Designing a minibinder for a Pseudomonas carbohydrate-binding module

The binder covers a surface of beta strands and adjoining loops, where nonpolar side chains lie among threonines, serines and charged residues. The target is a Pseudomonas protein containing a putative carbohydrate-binding module of glycosyl hydrolase family 98.

Target sequence: MNTKLIDETTFDEEEWNGWYADSAYPMEIVKQGSRYYAQPGPTSPSAIAVLTKHFSLKHGEEHLFQLRYKATVDAWYTLYFDQRTLTSVELKKTSEATISVPFKLVESEGGPGSLRIQIQPPPDSRNDAVAIDTLYLAAVSR

Starting binder sequence: MLEIEFFIITQEFEDEDGESTEYYIMIFIRDLETGETTIVYFKVNGTYEEAEELMLDLEEEIENQ

A model of the two together, with the target as the first chain:
Amino acid sequence: MNTKLIDETTFDEEEWNGWYADSAYPMEIVKQGSRYYAQPGPTSPSAIAVLTKHFSLKHGEEHLFQLRYKATVDAWYTLYFDQRTLTSVELKKTSEATISVPFKLVESEGGPGSLRIQIQPPPDSRNDAVAIDTLYLAAVSR
Amino acid sequence: MLEIEFFIITQEFEDEDGESTEYYIMIFIRDLETGETTIVYFKVNGTYEEAEELMLDLEEEIENQ
Repeated sequence: MNTKLIDETTFDEEEWNGWYADSAYPMEIVKQGSRYYAQPGPTSPSAIAVLTKHFSLKHGEEHLFQLRYKATVDAWYTLYFDQRTLTSVELKKTSEATISVPFKLVESEGGPGSLRIQIQPPPDSRNDAVAIDTLYLAAVSR
Repeated sequence: MLEIEFFIITQEFEDEDGESTEYYIMIFIRDLETGETTIVYFKVNGTYEEAEELMLDLEEEIENQ
């Protein structure tokens, strides 16, 4: 089993690496110690984190997407490629965790599209309730 | 017609109290006529190998339908 890196984003140096936020839910990068985190910004009306990046992915090829995060609450995590939900699962509160989601696009779904993450904590959560440290996307071959 | 796929989702925790790993079987059910997708998932207590064995058993059961 081999992985081929497509993208890795650590937000180091406050770099978004092509990820962008929905204007309704502004995001910021903050530094805590030696680590950088993407999280909802202080002007966001909600602690919902939404980030999008465009990729050209091959249908029929297995992919792996990893999200490294910390959270003071449990939150709901949804991963999309264009209109298709790739996962919808709970992120547990933790000082650090990595969730790994494999997926494969069917023939009609491959090509240029947008990968979108959405993390929804409980209503009235603080804007720093969930913070994203790393986003990683790879192709997997056997 | 339905297309059904199974995956193991892994969550690795690195809390102050130590490291731990949780596994989930995620089931995608795609209606090829409508384009609608349903996702069902559940946690598997135990090892990756136990989760994989259960996933393979479920796949075999579905294929025999």

The first strand of the 65-residue binder pairs with the backbone of target E96, T98 and S100, while its second and third strands lie over target R84 to K92. Every structure and binding outcome here is computed, not measured. Each mutant is made from, and compared with, the working design, meaning the best so far. Replacements are always in the binder.

1. Problem: Binder F13 rests on target K92, T94 and A97, D15 hydrogen-bonds to target T94 and S95, and Y41 touches target W76 and V89. What do F13Q, D15E and Y41R do? Solution: Predicted binding is greatly reduced, and the binder cannot be placed reliably. Losing two aromatic rings may remove important packing.

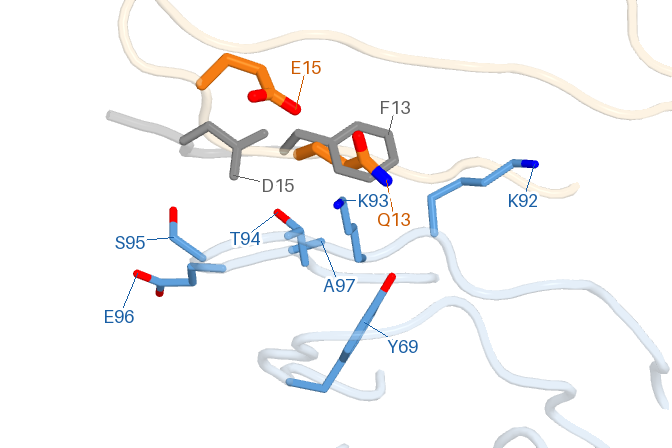
F13Q and D15E near target K92, T94 and S95, with old side chains gray, new ones orange and target residues blue. The close-ups each come from a single predicted structure, whose polar contacts are dashed; some don't hold up in repeat predictions, and the text doesn't count them.

2. Problem: Binder T10 and E12 pair with the backbone of target S100 and T98, while E3 has no consistent partner. How does the E3D, T10A, E12S mutant fare? Solution: It is expected to be a much weaker binder, with no dependable placement. The new residues may favor a strand less, undermining the pairing.

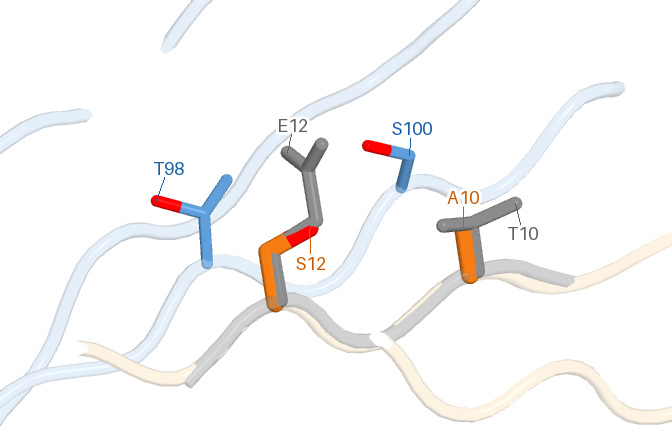
T10A and E12S opposite target S100 and T98.

3. Problem: Binder I9 touches target I99, T10 pairs with target S100, and M26 meets target T87. What follows from I9F, T10E and M26A? Solution: Predicted affinity is far lower, and the binding geometry is uncertain. Enlarging one nonpolar side chain while shortening another may spoil the fit.

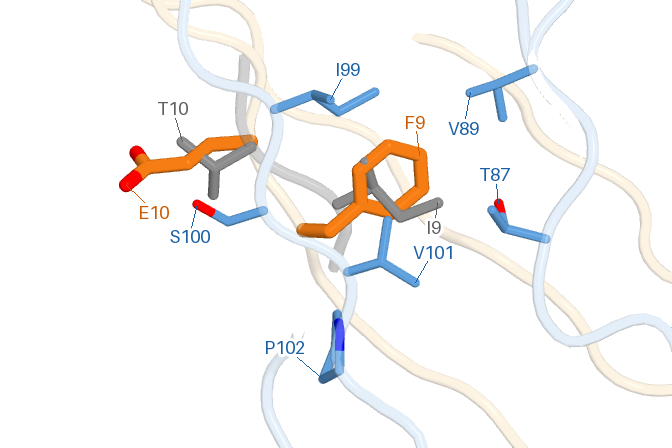
I9F and T10E overlaid on the earlier pose, near target I99 and S100.

4. Problem: I9H, F13W and E14K alter residues touching target I99, the K92 region and E96, respectively. What is their effect? Solution: They are predicted to be very harmful, leaving no clear pose. Lysine should suit the acidic E96, so the cost may lie in the other replacements.

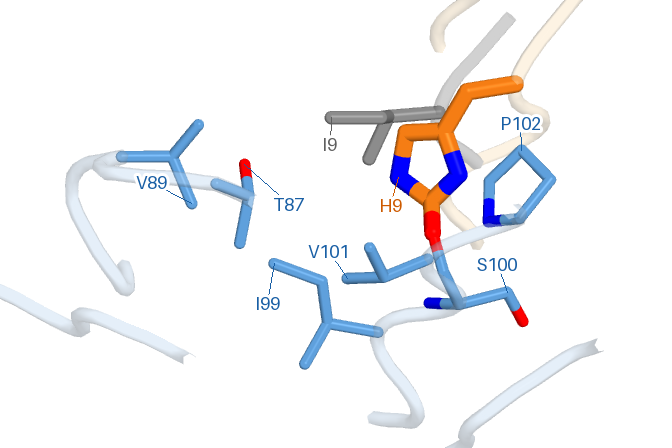
I9H near target V89, I99 and V101.

5. Problem: Binder I9 contacts target I99, M26 target T87, and Y41 target W76 and V89. What if I9F and M26A come with Y41F? Solution: Predicted binding is again sharply reduced, without a reliable pose. Suspicion falls on the pair shared with mutant 3, though neither replacement is isolated.

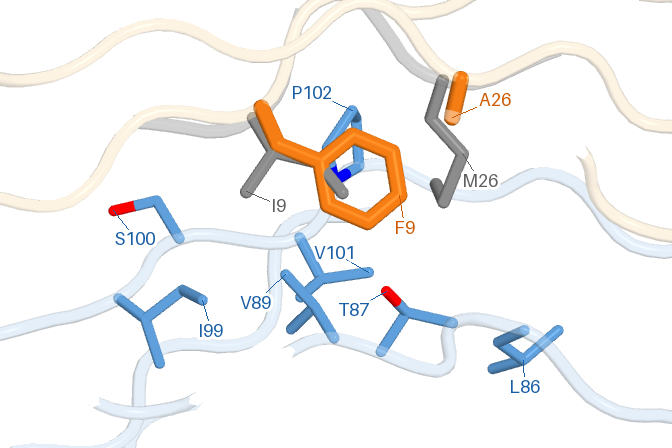
I9F and M26A near target I99 and T87.

6. Problem: Binder E5 grazes target R84, R30 sits near that same positive charge, and F13 covers target K92, T94 and A97. What do E5L, F13Y and R30Y bring? Solution: Predicted binding is improved, and this becomes the working design. L5 reaches target K104, Y30 meets target V106, and Y13 keeps the old ring's partners. Binder Y41 leaves target W76 and hydrogen-bonds to T87 and S88. Added packing and less charge repulsion may both contribute.

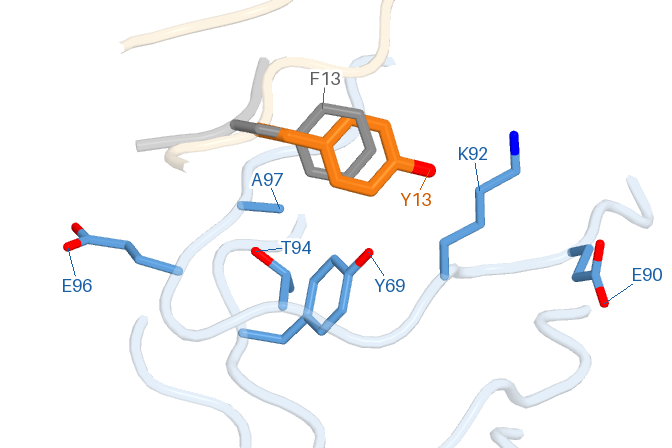
F13Y beside target K92, T94 and A97.

7. Problem: Binder L5 touches target K104, while T10 and E14 pair with target S100 and E96. How do L5F, T10V and E14D perform? Solution: They are expected to hurt badly. No trustworthy pose emerges, so contacts cannot explain why.

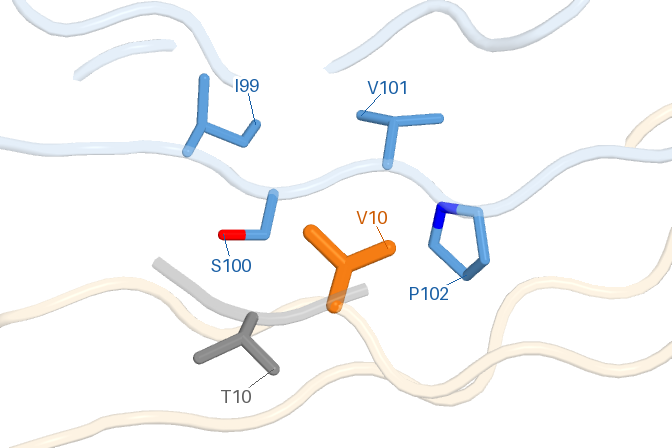
T10V overlaid on the earlier pose, near target S100.

8. Problem: Binder I9 lies against target I99. What does I9R do alone? Solution: Predicted affinity is much lower, with no settled placement. A long, charged side chain probably fits poorly against this nonpolar patch.

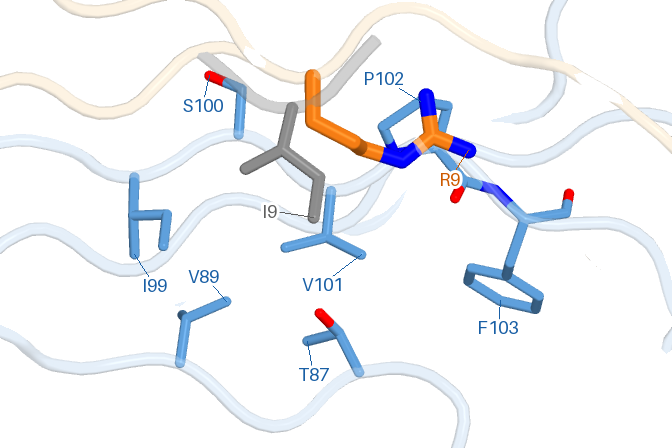
I9R overlaid on the earlier pose, near target V89, I99 and V101.

9. Problem: Binder F7 covers target P102 to K104, Y13 target K92, T94 and A97, and I39 target T85. What comes of F7L, Y13D and I39L? Solution: The combination is predicted to be very harmful, and its pose is unresolved. Removing two broad aromatic surfaces is a plausible cause.

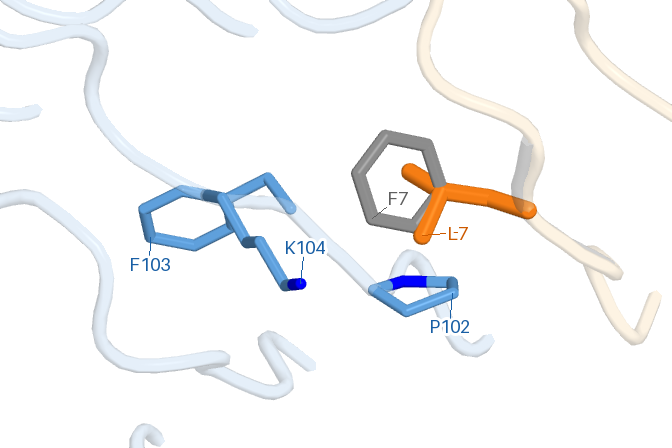
F7L overlaid on the earlier pose, beside target P102, F103 and K104.

10. Problem: Y13F, Y30N and I39V change residues resting on the target's K92 region, V106 and T85, respectively. What happens? Solution: A far weaker binder is expected, with no reliable pose. The starting design accommodates F13, so the smaller side chains at 30 and 39 are likelier causes.

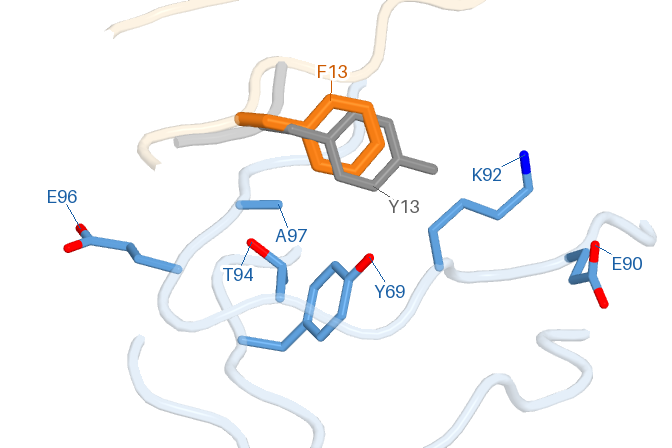
Y13F near target K92, T94 and A97.

11. Problem: Binder F7 covers target P102 to K104, T10 pairs with target S100, and Q11 touches target I99 and hydrogen-bonds to Y69. What about F7M, T10N and Q11L? Solution: Predicted binding is greatly reduced, and placement is uncertain. Losing the ring and glutamine's hydrogen bond may both matter.

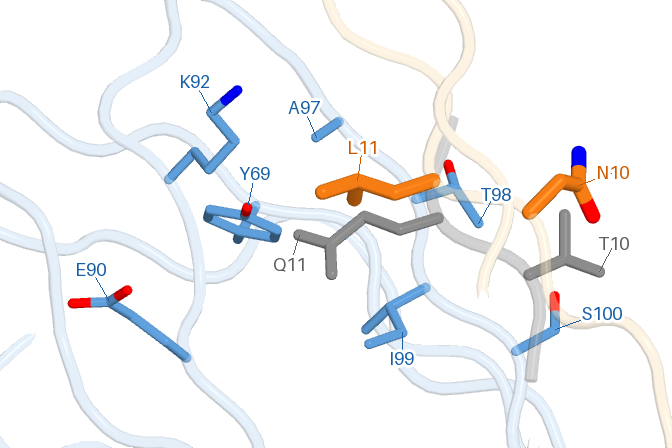
Q11L and T10N near target Y69, I99 and S100.

12. Problem: Binder E12 pairs with target T98, M26 touches target T87, and F28 skims target R84 and T85. How do E12D, M26Y and F28T fare? Solution: Predicted affinity is lower. D12 keeps the pairing and Y26 spreads over target T87 to V89, but binder Y41 loses its contacts there. The two tyrosines may compete for one surface.

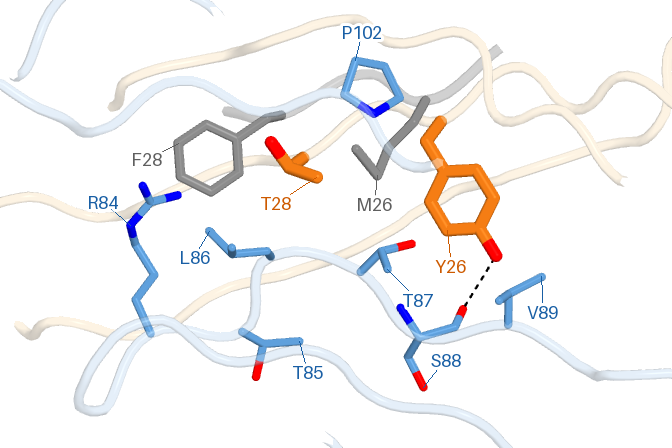
M26Y and F28T along target R84 to V89.

13. Problem: What does I9H alone do, where isoleucine touches target I99? Solution: It is expected to hurt greatly. H9 contacts target V89 instead, and binder M26 leaves target T87. Like arginine, histidine seems too polar for this site.

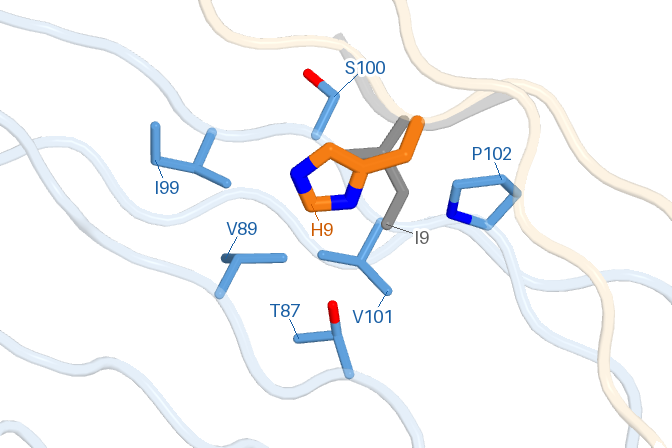
I9H near target T87, V89 and I99.

14. Problem: Binder F28 only brushes target R84 and T85. What does F28Y change? Solution: The replacement is predicted to be helpful and joins the working design. Y28 lightly touches those residues plus target L86, V106 and E109, and the backbone of binder G35 hydrogen-bonds to target R84. A hydroxyl may suit this partly polar edge.

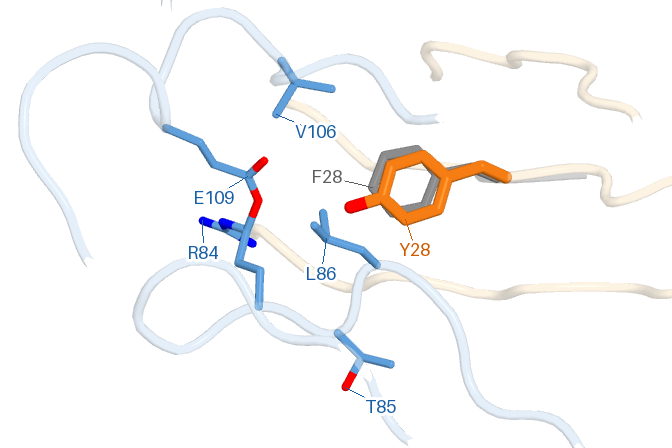
F28Y near target R84, V106 and E109.

15. Problem: Binder F7 now contacts target E62 and P102 to K104. How does F7Y fare? Solution: Predicted affinity is far lower. Y7 hydrogen-bonds to the backbone of target K104, but binder Y30 and G35 lose their bonds to target R84. Accommodating the hydroxyl may shift the binder.

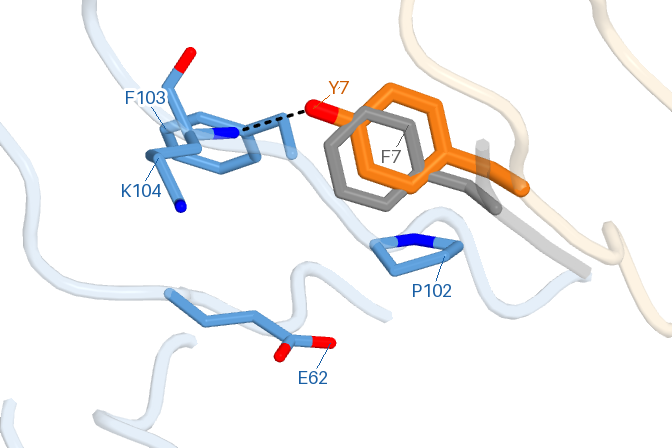
F7Y beside target E62, P102, F103 and K104.

16. Problem: Binder F7 meets target E62 and P102 to K104, M26 target T87, and Y41 target T87 to V89. What do F7Y, M26L and Y41N do together? Solution: This mutant is expected to be a much weaker binder. Y7 retains only target P102 and F103, L26 makes glancing contacts, and N41 keeps just the bond to target S88. F7Y alone could account for the drop.

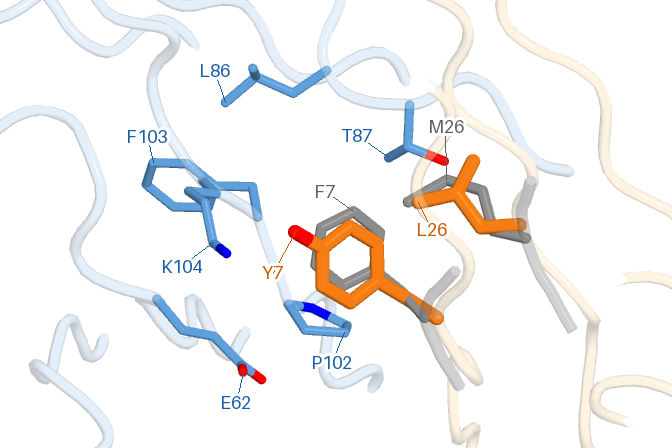
F7Y and M26L near target T87, P102 and F103.

17. Problem: Binder E14 forms a salt bridge with target R68 but lies against the acidic E96, I39 touches target T85, and M1 has no regular partner. What results from M1N, E14H and I39L? Solution: A stronger binder is expected, and all three enter the working design. H14 keeps the backbone bonds, L39 moves to target T87, and binder E3 and L5 reach target V106. Relief of repulsion may outweigh the lost salt bridge, though no replacement is isolated.

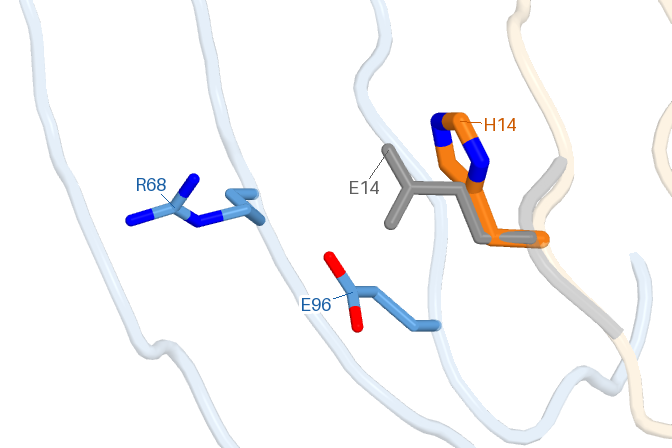
E14H near target R68 and E96.

18. Problem: Binder H14 bonds through its backbone to target S95 and E96, M26 touches target T87, and F6 makes no lasting contact. What about F6V, H14E and M26N? Solution: Predicted binding is strongly reduced. E14 returns negative charge beside target E96, N26 trades packing for a bond to the backbone of target L86, and binder D15 leaves target T94. Repulsion and lost packing may both contribute.

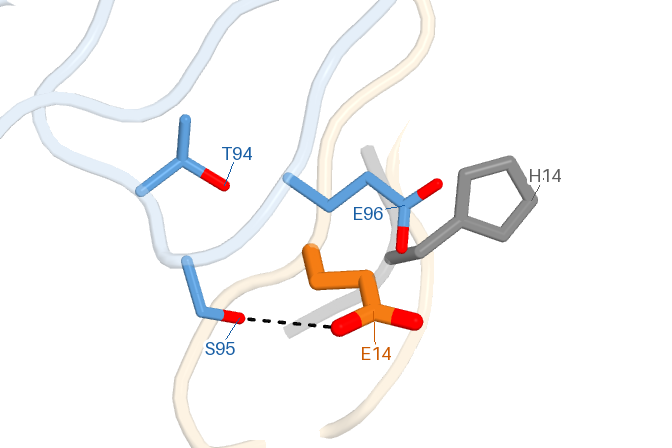
H14E beside target T94, S95 and E96.

19. Problem: Binder E16, in a loop, scarcely reaches target S95. What does E16T do? Solution: It is predicted to be harmful. T16 still grazes S95, while contacts shift elsewhere, including the loss of binder Y41's bond to target T87. The local contacts do not explain the result.

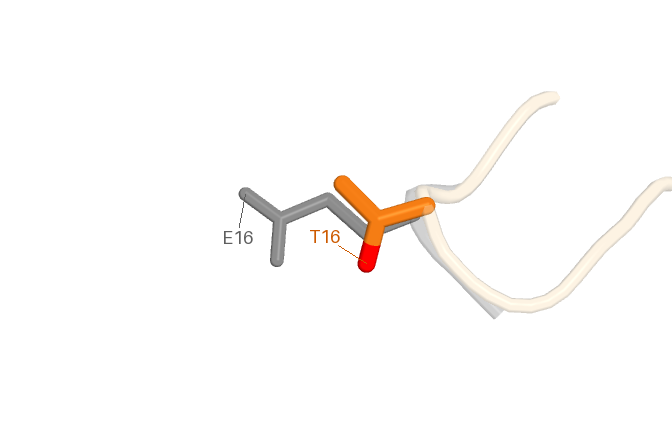
E16T, with no target residue close enough to draw.

Mutant 17 is the best overall, with predicted binding much improved over the start. It carries M1N, E5L, F13Y, E14H, F28Y, R30Y and I39L.

Final binder sequence: NLEILFFIITQEYHDEDGESTEYYIMIYIYDLETGETTLVYFKVNGTYEEAEELMLDLEEEIENQ

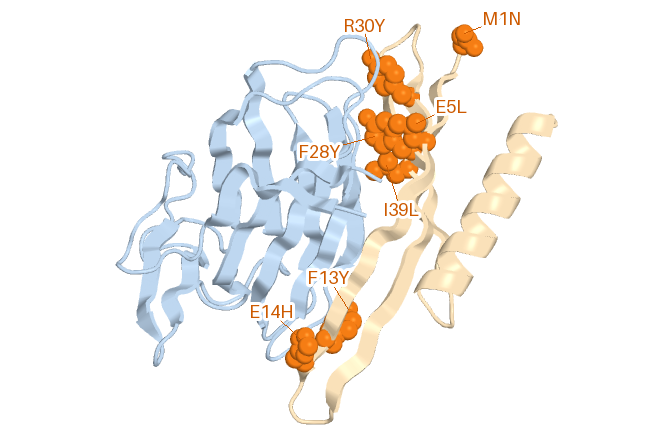
The final complex, with the target pale blue, the binder pale orange and side chains that differ from the start as orange spheres.

The predictions favor a binder strand whose positions 10, 12 and 14 pair with the backbone of target S100, T98 and E96. Along it, single replacements most clearly support phenylalanine at 7, against target P102 to K104, and nonpolar isoleucine at 9, against target I99. The favored design also has Q11 bonding to target Y69, an aromatic ring at 13 over target K92, a nonacidic residue at 14, and D15 bonding to target T94 and S95.

Elsewhere, the predictions favor leucine at 5 near target V106, tyrosines at 28 and 30 that pack against and hydrogen-bond to target R84, and M26, L39 and Y41 over target T87 to V89. Of these, only Y28 is tested alone. The predictions argue against polar or charged residues at 9, tyrosine at 7 and threonine at 16, and more tentatively against stripping aromatic rings from the interface or placing like charges beside target R84 and E96.